The starting design is a 126-residue nanobody (VHH) with no reliably predicted position on its target, a DUF1059 domain-containing protein from Geodermatophilaceae.

Target sequence: MHPIPHQKENPLKRFACGDIIPGCASSFTAADDEGILVQTRRHAVEAHGAAEPGTDSDVLVRPAIRPA

Starting design: QVQLVESGGALVQPGGSLRLSCAASGFTSSNYDLRWYRQAPGKEREWVAAIIFLLDYTTYEDSVKGRFTISRDDARNTVYLQMNSLKPEDTAVYYCAAKEYLYDSDTGEYSKHTHWGQGTQVTVSS

The predicted pose of the binder on its target:
């Protein structure tokens, strides 16, 4: 059995909306990029008027995702 | 090479108005947004307004809400900052900044870069 990668300390990923939209205090965490993007798509639509389904925001968000 | 050229700074009396322009060129990607910052003498540069093109979204620092409006002229690749009801505390060098988002297809890496203009002086004084 191969070792389980550092699951007890599996780094969460984080995105702060203020890195893209100054003044927005929302932040998001997830285990991977896609988990961040699901949240940020909804946030972009609901908070910032993005067109459904909000996937146009992905190109802005992906480069700003960081380890939490 | 990316170029941002601000213009429109002037001396104006309190209560007056100015419109600043930021002409943008030379981007290697179409994924960017434009922002206005300002720096008063002896102070840190502070964010003023932003327009996020992909989201068609504008946002403002609290002290300028209702007085300043950021807008875009797609035909001229220019962003404006309309400043109304100017106050002495608005005195600063105003900078246009661009945040450019790049994708390198050879490495699969995303990156972001901030580009700055030279600044334009706004002075609000009697």
């Amino acid at each position: 059995m191969h070792p389980i990668p550092h699951q007890k300390e599996n780094p969460l990923k984080r995105f702060a909306c203020g890195d893209i939209i100054p003044g927005c205090a929302s932040s998001f965490t997830a285990a991977d990029d896609e988990g961040i993007l699901v949240q940020t798509r909804r946030h972009a639509v609901e908070a910032h008027g993005a067109a459904e389904p909000g996937t146009d925001s992905d190109v802005l968000v992906r480069p700003a995702i960081r380890p939490a | 090479q990316v170029q941002l050229v601000e213009s429109g700074g002037a001396l104006v009396q309190p209560g007056g108005s100015l419109r600043l322009s930021c002409a943008a060129s030379g981007f290697t990607s179409s994924n960017y947004d434009l922002r206005w910052y300002r720096q008063a003498p002896g102070k840190e540069r502070e964010w003023v307004a932003a327009i996020i093109f992909l989201l068609d979204y504008t946002t403002y620092e609290d002290s300028v809400k209702g007085r300043f409006t950021i807008s875009r002229d797609d035909a001229r690749n220019t962003v404006y900052l309309q400043m109304n009801s100017l106050k002495p505390e608005d005195t600063a060098v105003y900078y246009c900044a661009a945040k450019e988002y790049l994708y390198d297809s050879d490495t699969g890496e995303y990156s972001k870069h901030t580009h700055w203009g030279q600044g334009t002086q706004v002075t609000v004084s009697s």

Nothing here was tested at the bench: the structures and all effects on binding are a model's predictions. Residues are numbered sequentially along each chain, not by an antibody scheme. Each trial modifies the best design so far, called the incumbent, and is compared with it.

## Trial 1: N31M, A50F, Y110Q

The substitutions N31M in CDR1, A50F in CDR2 and Y110Q in CDR3 are together predicted to diminish binding. They add hydrophobic bulk to the first two loops and replace an aromatic ring with a polar amide in the third. Neither design has a dependable placement on the target, so contacts cannot explain the difference.

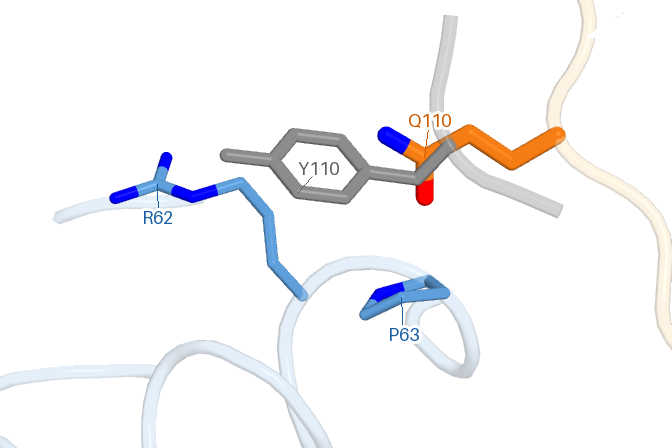
Binder substitution Y110Q, with the old side chain in gray, the new one in orange, and target residues R62 and P63 in blue. In every panel, a dashed line is a polar contact in that particular model; the description keeps to bonds found in a majority of the models.

## Trial 2: D33M, R35V, I52H

With D33M and R35V in CDR1 and I52H in CDR2, predicted affinity is lower. Two charged side chains become hydrophobic, while a branched aliphatic one becomes a polar ring. The complex remains poorly defined, and the loss cannot be assigned to any one substitution.

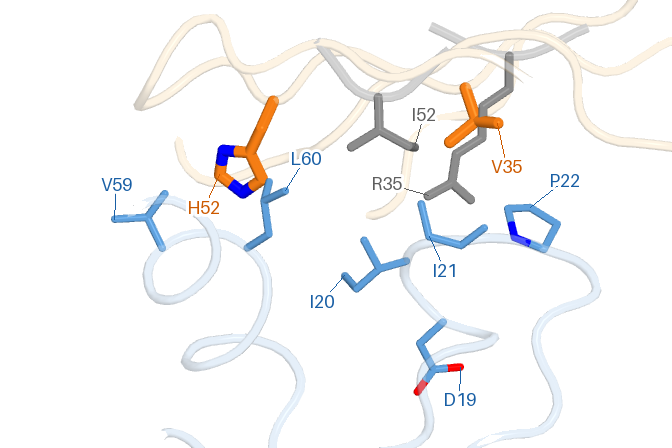
Binder substitutions R35V and I52H with target residues D19 to P22, V59 and L60.

## Trial 3: Y57R

The single CDR2 substitution Y57R underperforms in silico. It exchanges a phenol ring for a long, flexible, positively charged side chain. There is no trustworthy interface to inspect, but the comparison suggests that tyrosine suits this binder position better than arginine does.

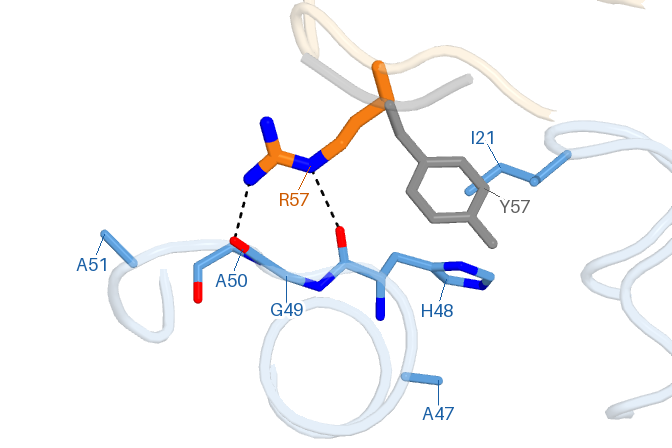
Binder substitution Y57R with target residues I21 and A47 to A51.

## Trial 4: D33V, Y57H

Pairing D33V in CDR1 with Y57H in CDR2 is computed to be unfavorable. Valine removes a negative charge, and histidine offers a smaller, more polar ring than tyrosine. The nanobody still finds no clear position, which leaves the cause open.

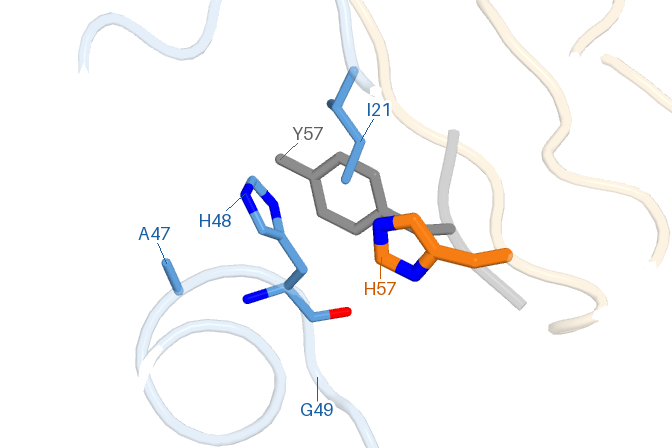
Binder substitution Y57H with target residues I21, A47, H48 and G49.

## Trial 5: A50D

On its own, A50D in CDR2 lowers predicted affinity. A methyl group gives way to a charged side chain, which is generally costly to shield from water. That cost may apply here, although no reliable contacts are available to support the inference.

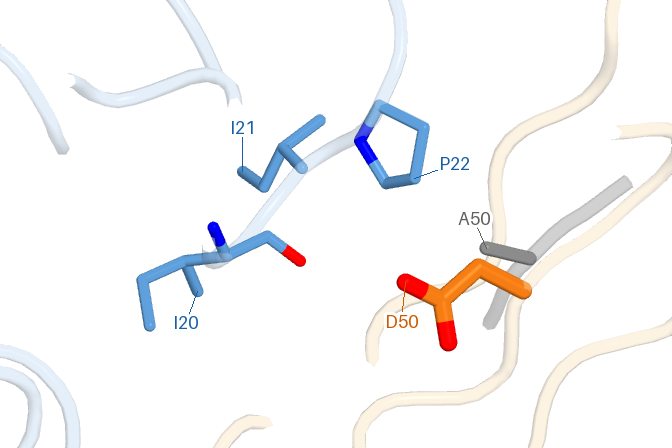
Binder substitution A50D with target residues I20, I21 and P22.

## Trial 6: L54G, K99P

L54G in CDR2 and K99P in CDR3 are jointly predicted to diminish binding. Both can alter loop shape, since glycine loosens the backbone and proline restricts it. With the binding geometry unresolved before and after, such effects cannot be separated from the loss of the original side chains.

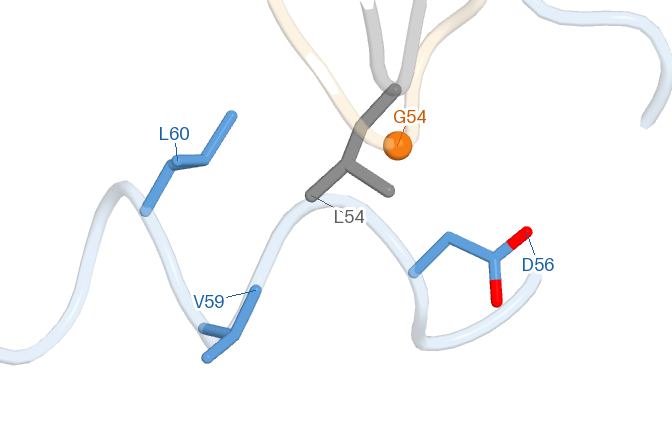
Binder substitution L54G with target residues D56, V59 and L60.

## Trial 7: L54N, K99R, Y101R

A variant carrying L54N in CDR2 with K99R and Y101R in CDR3 underperforms the incumbent in silico. K99R preserves a positive charge, whereas the other two trade largely hydrophobic surface for polar or charged groups. No credible docking emerges, and the result judges only the combination.

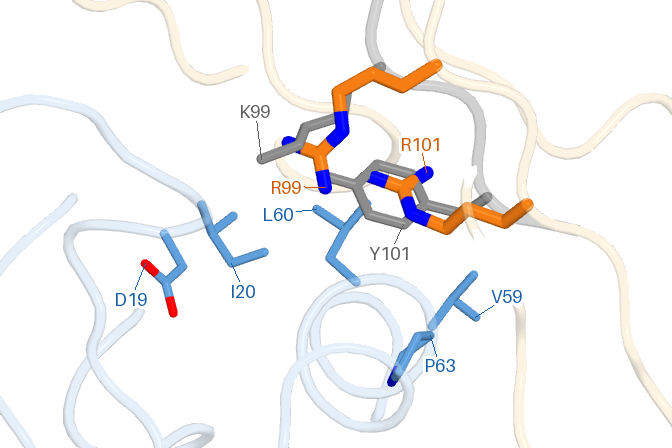
Binder substitutions Y101R and K99R with target residues D19, I20, V59, L60 and P63.

## Trial 8: A50D, Y57R, T59I

Combining A50D, Y57R and T59I, all in CDR2, gives lower predicted affinity, again without a settled complex. The first two were each unfavorable alone, and joining them with an isoleucine in place of threonine does not rescue them. The starting design remains the incumbent.

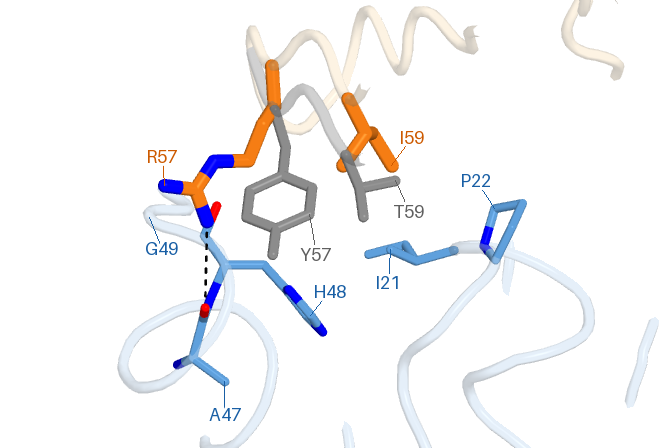
Binder substitutions Y57R and T59I with target residues I21, P22 and A47 to G49.

## Trial 9: R35F, K99R

R35F in CDR1 and K99R in CDR3 are together predicted to boost binding greatly, and both are carried forward. The previously unplaced nanobody now adopts a well-defined position. Binder F35 rests against target P22, a loop proline, while binder R99 lies along target I20 and hydrogen-bonds to the backbone of target D19 and I20, both helical residues.

An aromatic face is a good partner for a proline ring, and arginine's flat guanidinium group can bridge neighboring backbone carbonyls more readily than lysine's amine. Both features plausibly anchor the complex, though this trial alone does not divide the credit.

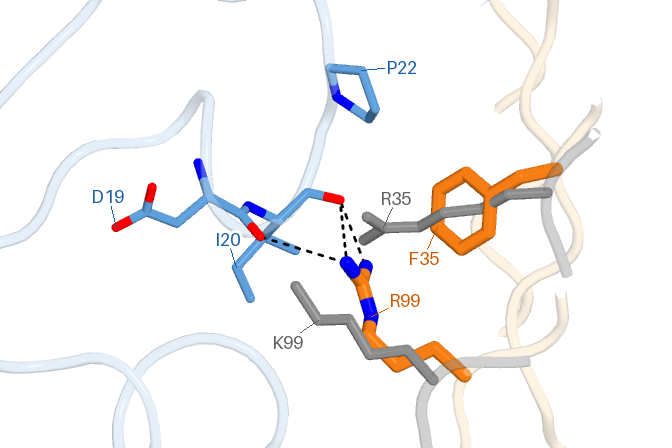
Binder substitutions R35F and K99R with target residues D19, I20 and P22.

## Trial 10: F35R

The CDR1 reversion F35R makes predicted affinity much lower. The restored arginine hydrogen-bonds to the backbone of target I20, but the phenylalanine's contact with target P22 is gone. Elsewhere, binder R99 loses its hydrogen bond to target I20, and binder I52 and L54 part from target I21 and V59, respectively. New contacts from binder Y110 to target R62 and P63 do not compensate.

This isolates F35 as a major contributor. Arginine may both forfeit the ring packing and compete with R99 for the same stretch of target backbone.

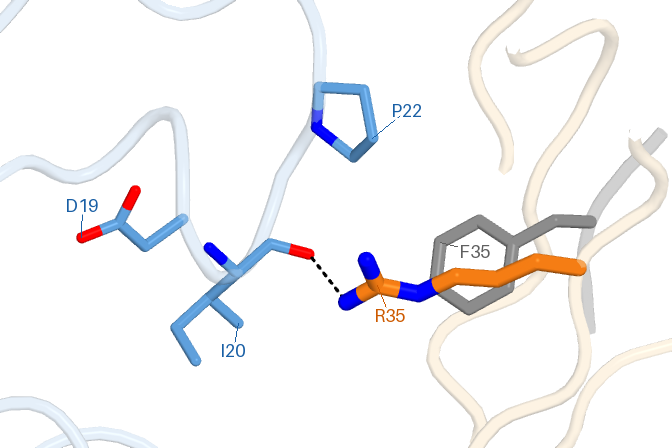
Binder substitution F35R with target residues D19, I20 and P22.

## Trial 11: R99L

R99L in CDR3 is computed to be strongly unfavorable. Arginine had hydrogen-bonded to the backbone of target D19 and I20 while leaning on I20; with leucine, the nanobody can no longer be placed reliably. Leucine is hydrophobic but its side chain donates no hydrogen bonds, so arginine's reach and polar tip probably matter. F35 is not enough to hold the complex in this variant.

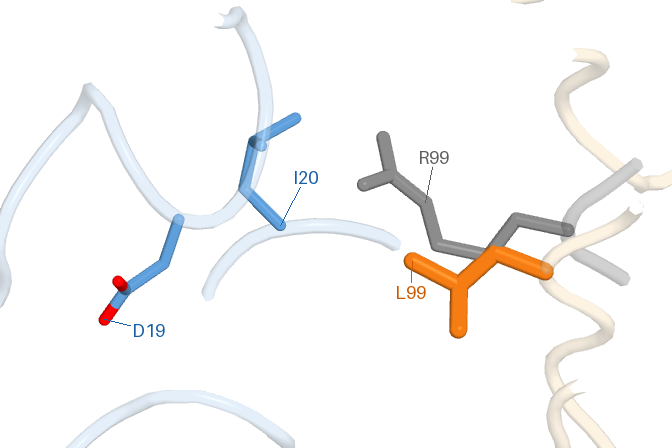
Binder substitution R99L with target residues D19 and I20.

## Trial 12: L54K, L55Y, Y57I

The CDR2 set L54K, L55Y and Y57I underperforms by a wide margin in silico. In the incumbent, binder L54 touches the helical target residues V59 and L60, and binder L55 touches target S57 and L60. Binder Y57 sits against target I21 and H48 and hydrogen-bonds to the histidine.

The variant has no dependable binding geometry. A charge beside a hydrophobic patch, a bulkier residue at binder position 55 and the loss of the Y57 ring could each contribute, but their effects are not separated.

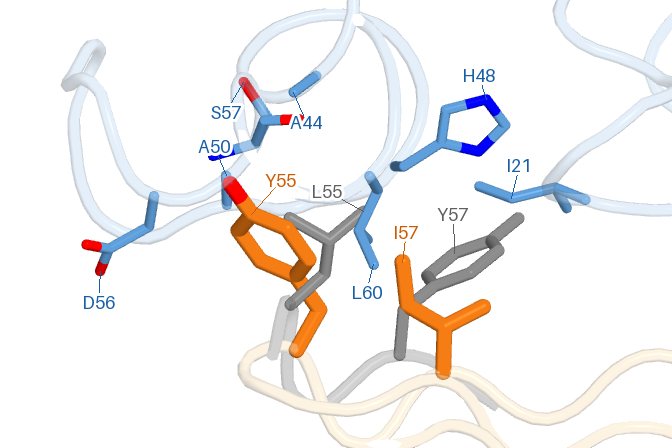
Binder substitutions L55Y and Y57I with target residues including I21, H48, S57 and L60.

## Trial 13: D33S, L54A

D33S in CDR1 with L54A in CDR2 is predicted to diminish binding. Binder position 33 only grazes target L60 with either side chain, while alanine at position 54 keeps the contact with target L60 but no longer reaches V59.

Other contacts shift too. Binder R99 loses its packing and hydrogen bond with target I20, and binder Y101 gives up target L60 and gains A64. Binder I52 picks up target I20, and binder Y110 picks up target P63. The loosened R99 anchor is a plausible cause of the decline, although it cannot be traced to either substitution alone.

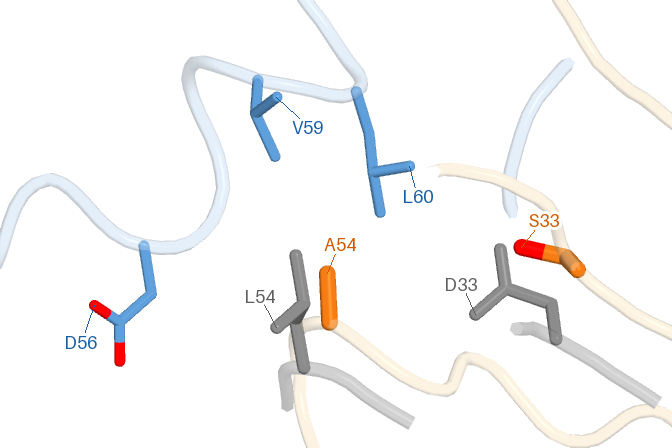
Binder substitutions L54A and D33S with target residues D56, V59 and L60.

## Trial 14: Y110H

With Y110H in CDR3, predicted affinity is higher, and the variant becomes the incumbent. Tyrosine had contacted target V59, whereas histidine lies against target R62 and P63, about a helical turn further along. Binder K112 also gains contact with target P63, while binder L54 loses target L60. The smaller ring may fit this part of the helix better and let the neighboring CDR3 residues settle against it.

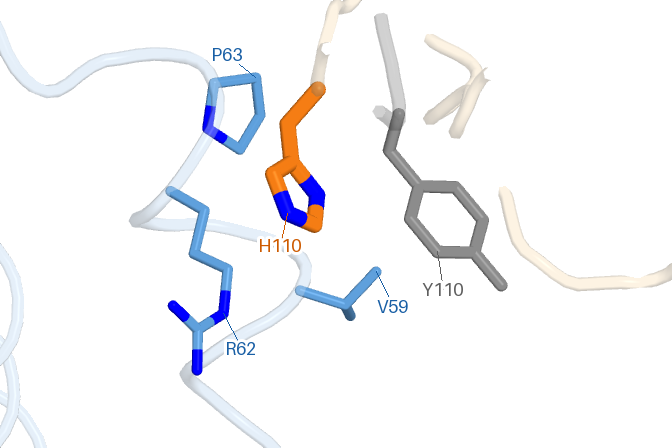
Binder substitution Y110H with target residues V59, R62 and P63.

## Trial 15: S30G, L54A, K112M

The combination of S30G in CDR1, L54A in CDR2 and K112M in CDR3 outperforms the incumbent in silico, and all three are retained. Binder position 30 makes no persistent target contact before or after. At position 54, leucine's contact with target V59 gives way to alanine's with target L60. Binder N31 now meets target V59, and binder I52 reaches target L60.

Binder K112 had rested on target I20, P63 and A64 with its positive charge close to that of target R66. Methionine covers the same nonpolar residues without the charge. Relief of that repulsion is a reasonable explanation, but no variant isolates it. L54A has now appeared in both a losing and a winning combination, so its own effect is uncertain.

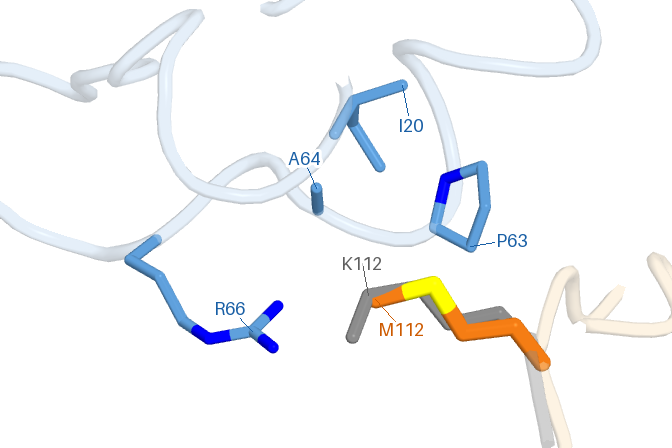
Binder substitution K112M with target residues I20, P63, A64 and R66.

## Trial 16: Y57F, Y101F

Y57F in CDR2 and Y101F in CDR3, each removing a hydroxyl group, are computed to be unfavorable as a pair. Binder F57 still lies against target I21 and H48, and binder F101 keeps the tyrosine's contacts with target V59, L60 and P63. However, the hydrogen bond to target H48 disappears, as does the contact between binder N31 and target V59. With the ring packing preserved, the missing hydrogen bond is the likeliest cause, though a contribution from Y101F cannot be excluded.

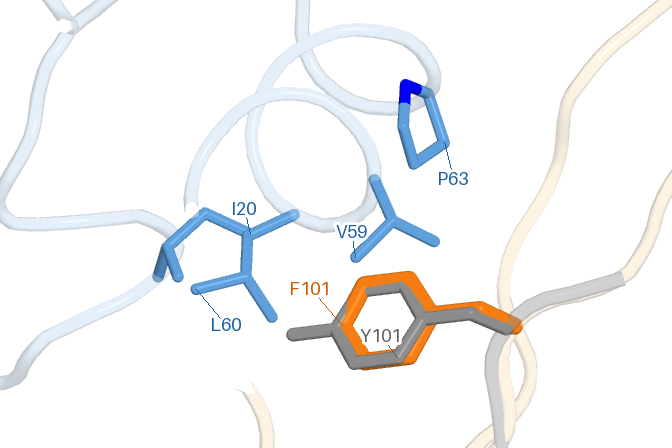
Binder substitution Y101F with target residues I20, V59, L60 and P63.

## Trial 17: Y57T, S111R

After Y57T in CDR2 and S111R in CDR3, predicted affinity is far lower. The nanobody docks differently, and T57 makes no lasting contact where tyrosine had engaged target I21 and H48. Binder position 111, which as serine only brushed target P63, now places its arginine against target H48. Threonine is probably too short to stand in for the ring, although the new arginine may also drive the rearrangement.

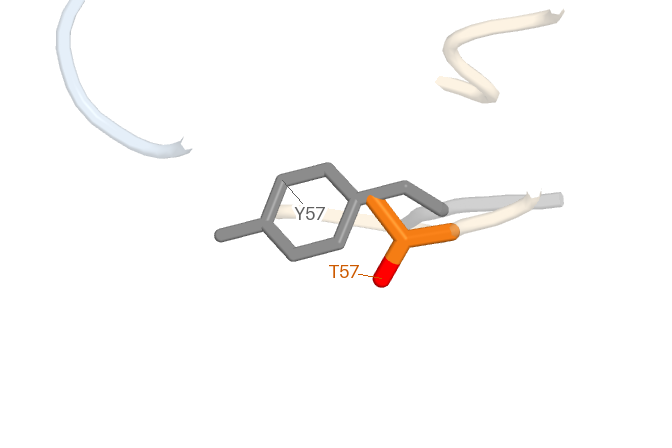
Binder substitution Y57T, with the old binder overlaid on the new pose and no target residue near enough to be drawn.

## The resulting design

The best design overall comes from trial 15 and carries S30G, R35F, L54A, K99R, Y110H and K112M. Its predicted affinity is far higher than that of the starting design, and its interface is modelled with confidence.

Final sequence: QVQLVESGGALVQPGGSLRLSCAASGFTSGNYDLFWYRQAPGKEREWVAAIIFALDYTTYEDSVKGRFTISRDDARNTVYLQMNSLKPEDTAVYYCAAREYLYDSDTGEHSMHTHWGQGTQVTVSS

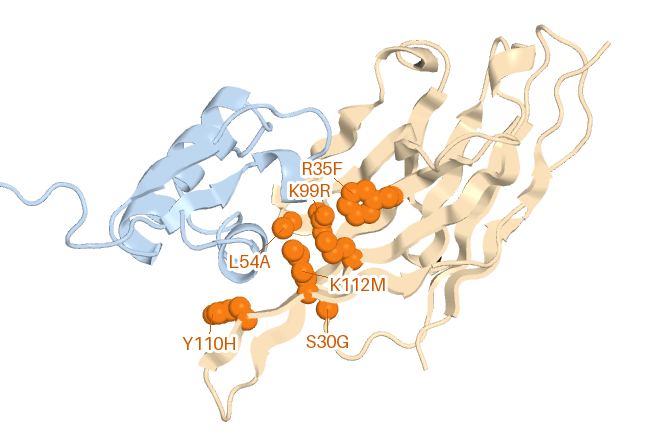
The whole final complex, with the target in pale blue, the binder in pale orange and the side chains that differ from the start as orange spheres.

## What the target favors

The predictions favor a binder that covers a largely hydrophobic surface, formed by target I20, I21 and P22 together with the helical V59, L60, P63 and A64, and secures it with hydrogen bonds. The clearest preferences are phenylalanine at binder position 35, which shares target P22 with the framework residue W47, and arginine at position 99, which bonds to the backbone of target D19 and I20. Tyrosine is preferred at binder position 57, where it offers a ring to target I21 and H48 and a hydrogen bond to H48. Every variant replacing it fares worse, though most carry other substitutions.

Along the target helix, the predictions favor histidine over tyrosine at binder position 110 and, less certainly, an uncharged hydrophobic side chain such as methionine at 112. Binder N31, I52, A54, L55 and Y101 complete the packing, but their individual importance is not established.

The predictions argue against arginine at binder positions 35 and 57, leucine at 99 and aspartate at 50. Evidence from combined substitutions also cautions against placing positive charge on the target's V59 and L60 patch or close to its R66.